Client: The target is the PLAT domain of a polycystin-1-related protein from Acropora millepora.

Target sequence: SRFQLSVQTGHWFGAGTSADVYLILHDNDVVSHPVELKYVGKPLFQRSSCDVFLLSFPKNLIRNISKIHVWHDNKGDYPSWFLERITIKNVQTGERWVFECNRWLAVDEGNGKVECELF

Starting minibinder: MEKEKIELTEEEAEEYIKELIEELKKEGYTDFVVVRKDGYVEIYAKNPEIDPFLIPLSVFKVKQ

Consultant: All structures and binding changes here are computed predictions, unconfirmed by measurement.

Client: For the first round, categorise Y16F: affinity-enhancing, affinity-reducing, or affinity-neutral.

Consultant: Affinity-neutral, as predicted. On the binder's first helix, Y16 hydrogen-bonds to target S56 and F57 and rests against F57 and P58. Phenylalanine loses the bonds but touches all three residues, suggesting the hydroxyl is dispensable. The parent sequence, the best so far, stays unchanged.

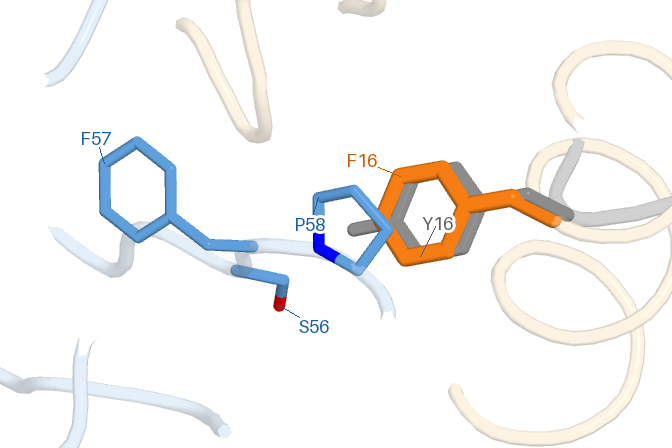
Y16F beside target S56, F57 and P58, with the old side chain gray, the new orange and target residues blue. In every panel, a dashed line is a polar contact in that particular model; the description keeps to bonds found in a majority of the models.

Client: Do Y40S, L54H, L57I and F60L together do anything to binding?

Consultant: Yes, they greatly weaken predicted binding. The original residues, in the binder's strands and a loop, meet target H33, V40, S56 and P58 respectively. The variant cannot be placed reliably, and this round singles out no substitution.

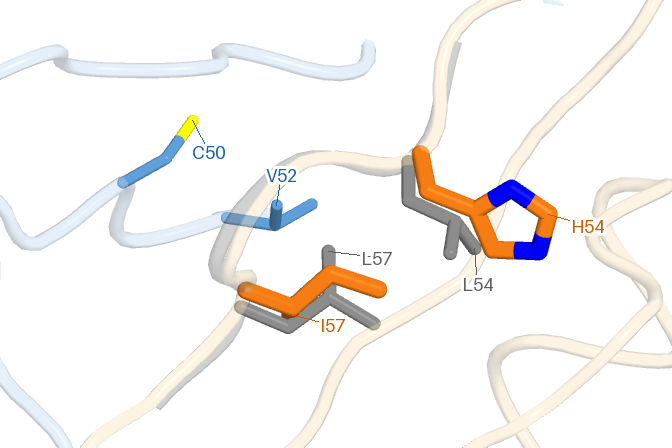
L57I and L54H with target C50 and V52, the old binder overlaid on the new pose.

Client: Quick sanity check on Y16N: gain, loss, or wash?

Consultant: A large predicted loss, with no dependable binding geometry. Short, polar asparagine probably cannot replace the ring lying against target F57 and P58.

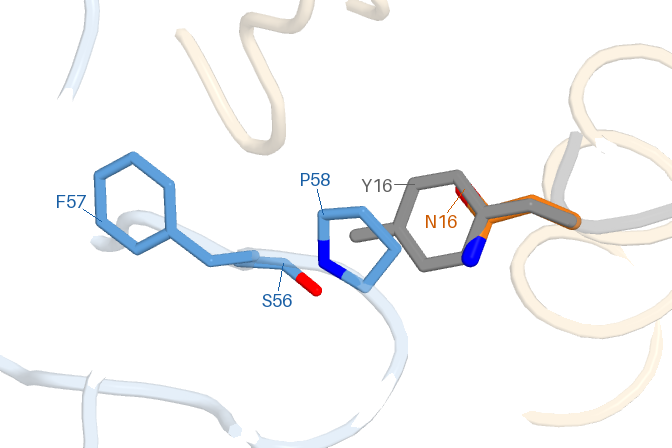
Y16N with target S56, F57 and P58.

Client: Will the target be bound less tightly after E2T, Y16L, L54M and L57V?

Consultant: Yes, far less tightly, by prediction. Binder E2 has no stable contact, L54 and L57 bond to the target backbone, and Y16 supplies its ring. Losing that ring is a plausible cause, but the substitutions come together and their new contacts are uncertain.

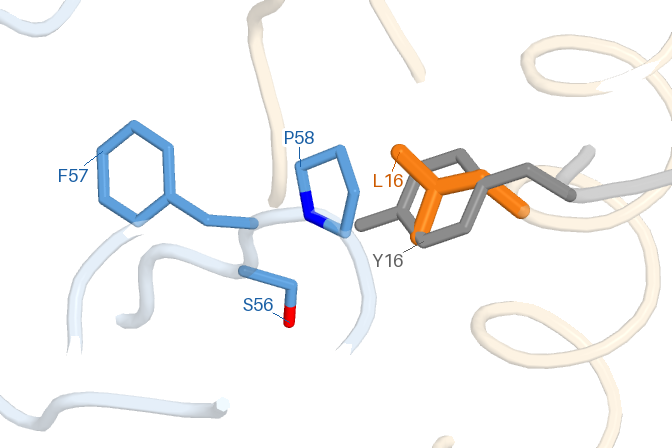
Y16L with target S56, F57 and P58.

Client: How would you categorise Y16L alone?

Consultant: Strongly affinity-reducing in the model, again without a trustworthy pose. Leucine is hydrophobic, so target F57 and P58 seem to need more than that: the size and flat face of an aromatic ring.

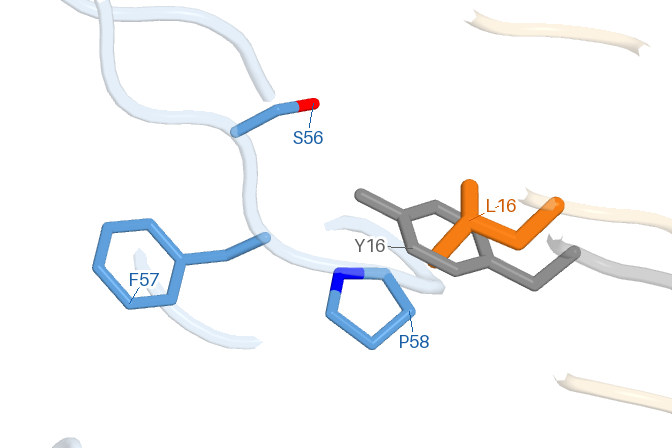
Y16L beside target S56, F57 and P58.

Client: Does K5S do anything to binding at all?

Consultant: Yes, it slightly strengthens predicted binding. In the binder's N-terminal loop, K5 leans on target V31. Serine only grazes it, while binder K3 gains contact with target H26. A smaller side chain may let the loop settle better. K5S joins the parent sequence.

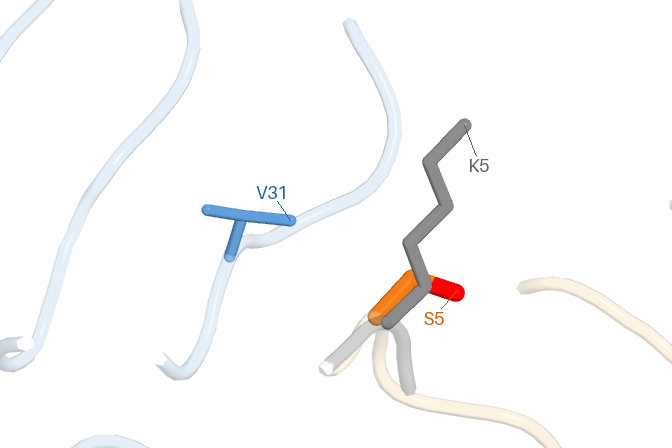
K5S with target V31.

Client: K3Y, E7D, F53E and F60V together: gain, loss, or wash?

Consultant: A large computed loss. In the parent sequence, K3 touches target H26 and V31, E7 bonds to K59, binder F53 covers Y39, G41 and K42, and binder F60 meets P58. Removing two rings may cost packing, but no reliable pose emerges to support that.

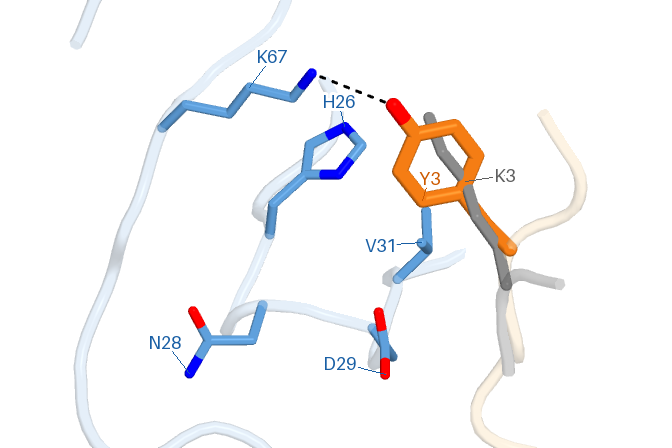
K3Y with target H26, N28, D29, V31 and K67.

Client: Will the target be bound less tightly after E4P?

Consultant: No, more tightly, the prediction says. Binder E4 makes backbone hydrogen bonds with target D29 and V31. Proline instead sits against target H33, while binder S5 takes over bonding to D29 and V31. Proline's rigidity may steady this rearranged loop. E4P is carried forward.

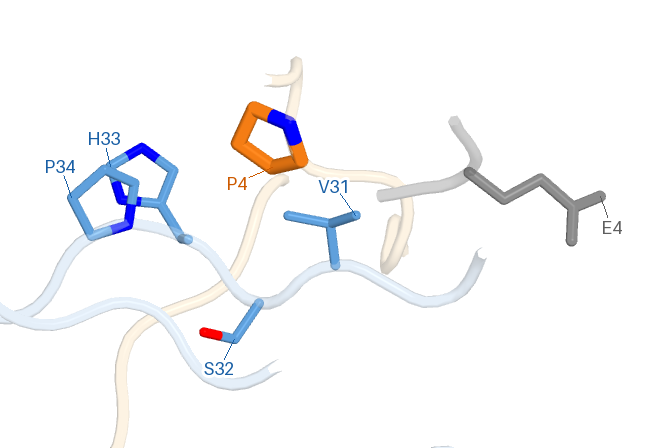
E4P with target V31, S32, H33 and P34, the old binder overlaid on the new pose.

Client: Categorise Y16F on this new parent sequence.

Consultant: Predicted affinity-neutral again. The hydrogen bonds go while the ring still covers target S56, F57 and P58. The parent sequence keeps Y16.

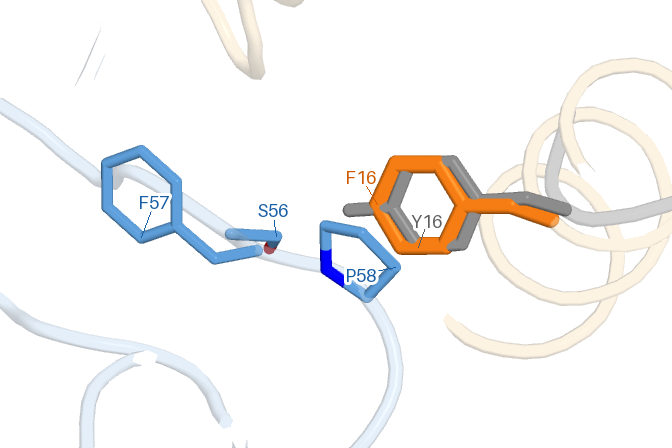
Y16F with target S56, F57 and P58.

Client: Does the binder substitution F53N affect binding?

Consultant: Yes, it sharply weakens modelled binding. This loop phenylalanine lies across target Y39, G41 and K42. Asparagine keeps G41 and bonds to the target's V40 backbone, but leaves Y39 and K42. A hydrogen bond apparently cannot repay the lost aromatic packing.

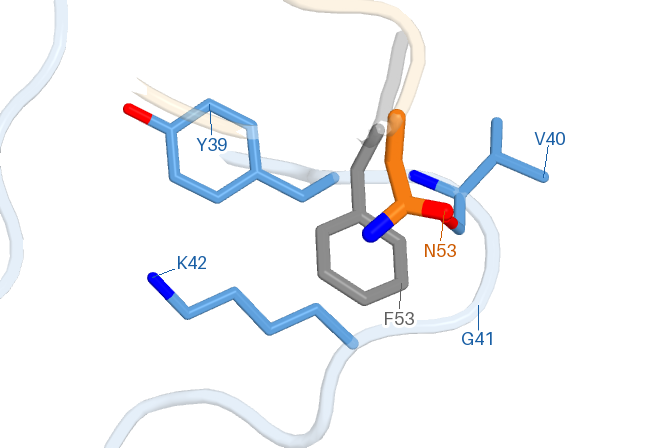
F53N with target Y39, V40, G41 and K42.

Client: Quick check on E23D: gain, loss, or wash?

Consultant: A predicted wash. The shorter acid on the binder's helix keeps the salt bridge to target R2, so charge may matter more than reach. E23 stays.

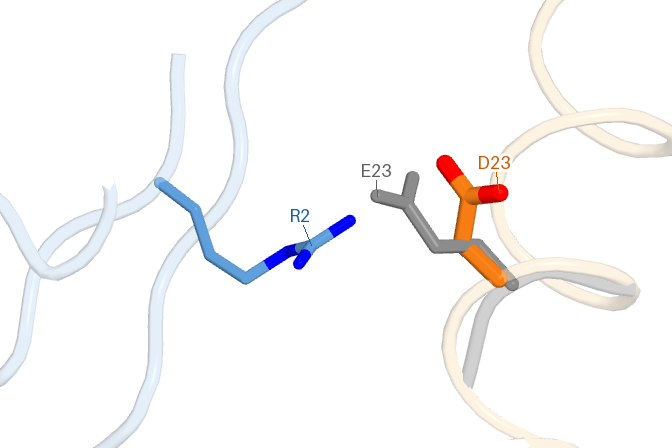
E23D with target R2.

Client: Will the target be held less tightly after Y40N?

Consultant: Yes, less tightly in the model. Y40, on the binder's second strand, rests against target H33. Asparagine keeps contact and adds a hydrogen bond, but presumably offers histidine less surface. Binder E23 also loses its bridge to target R2.

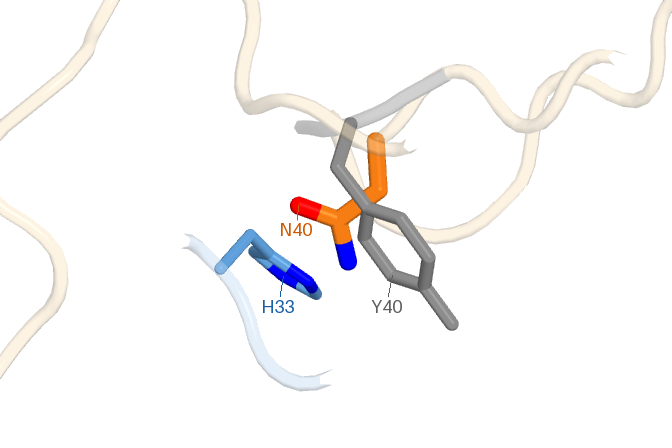
Y40N with target H33.

Client: Categorise S5W.

Consultant: Affinity-reducing, as computed. Tryptophan lies against target V31 and H33 but forfeits serine's hydrogen bonds to the D29 and V31 backbone. Binder P4 also loses target H33, suggesting that the bulk displaces the loop.

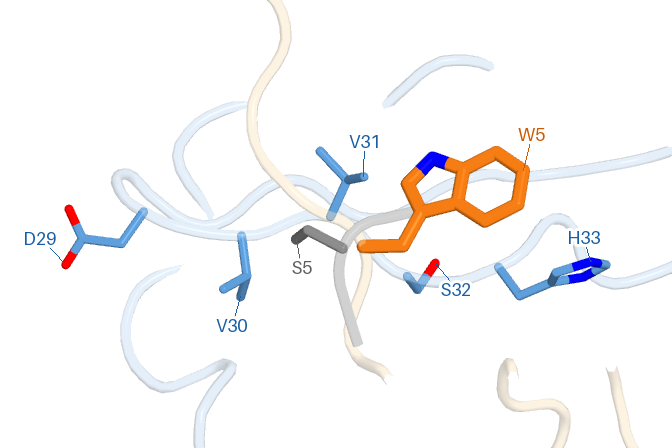
S5W with target D29 through H33.

Client: Does Y40S alone do anything to binding?

Consultant: Yes, it is predicted to weaken it greatly. Serine hardly reaches target H33, where tyrosine makes steady contact. The decline from tyrosine to asparagine to serine fits a need for side-chain surface here.

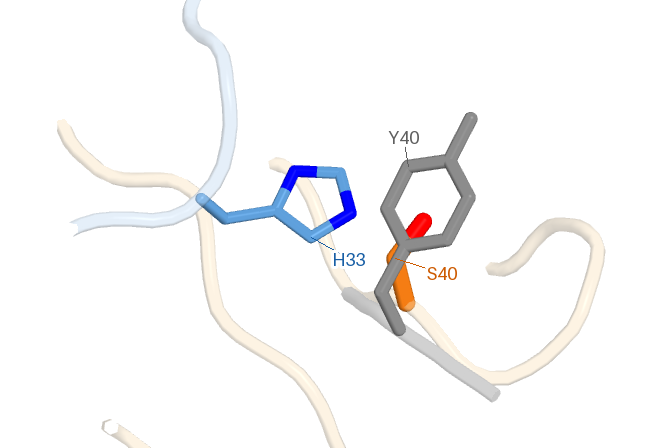
Y40S with target H33.

Client: E14K, Y16F, I55Q and P56I together: gain, loss, or wash?

Consultant: A predicted gain, and all four are kept. On the binder's third strand, P56 touches target F53, whereas I56 meets target V35, L37 and K38 and forms a backbone hydrogen bond with K38. Unlike proline, isoleucine has a backbone NH to donate. Binder Q55 retains I55's contact with target Y39 and adds a hydrogen bond. On the helix, F16 keeps the ring packing, and position 14 has no lasting contact either way. The strand substitutions are plausible contributors, but neither is isolated.

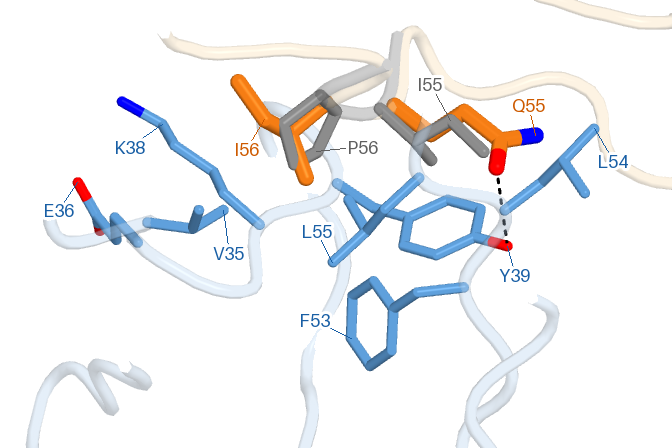
P56I and I55Q with target residues including V35, K38, Y39 and F53.

Client: Which design is best overall?

Consultant: The one carrying E4P, K5S, E14K, Y16F, I55Q and P56I, predicted to bind far better than the start, with a confidently modelled interface.

Final sequence: MEKPSIELTEEEAKEFIKELIEELKKEGYTDFVVVRKDGYVEIYAKNPEIDPFLQILSVFKVKQ

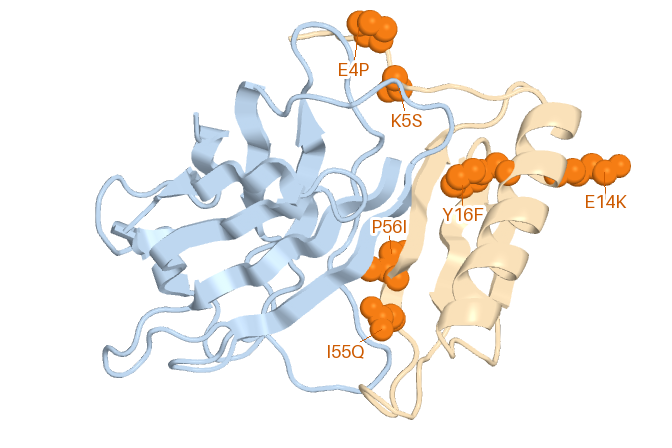
The final complex, with the target pale blue, the binder pale orange and side chains that differ from the start as orange spheres.

Client: What does this target want from a binder?

Consultant: The predictions favor three aromatic anchors: tyrosine or phenylalanine at binder position 16 against target S56 to P58, tyrosine at 40 against target H33, and phenylalanine at 53 against target Y39, G41 and K42.

They also favor proline at binder position 4 and a small serine at 5, in the loop running along target V31. Glutamine at 55 and isoleucine at 56, beside target Y39 and K38, are supported only as part of a group. Either acid at 23 suits target R2.

Avoid tryptophan at binder position 5, leucine at 16, and small polar replacements for any of the three rings, even when they add a hydrogen bond.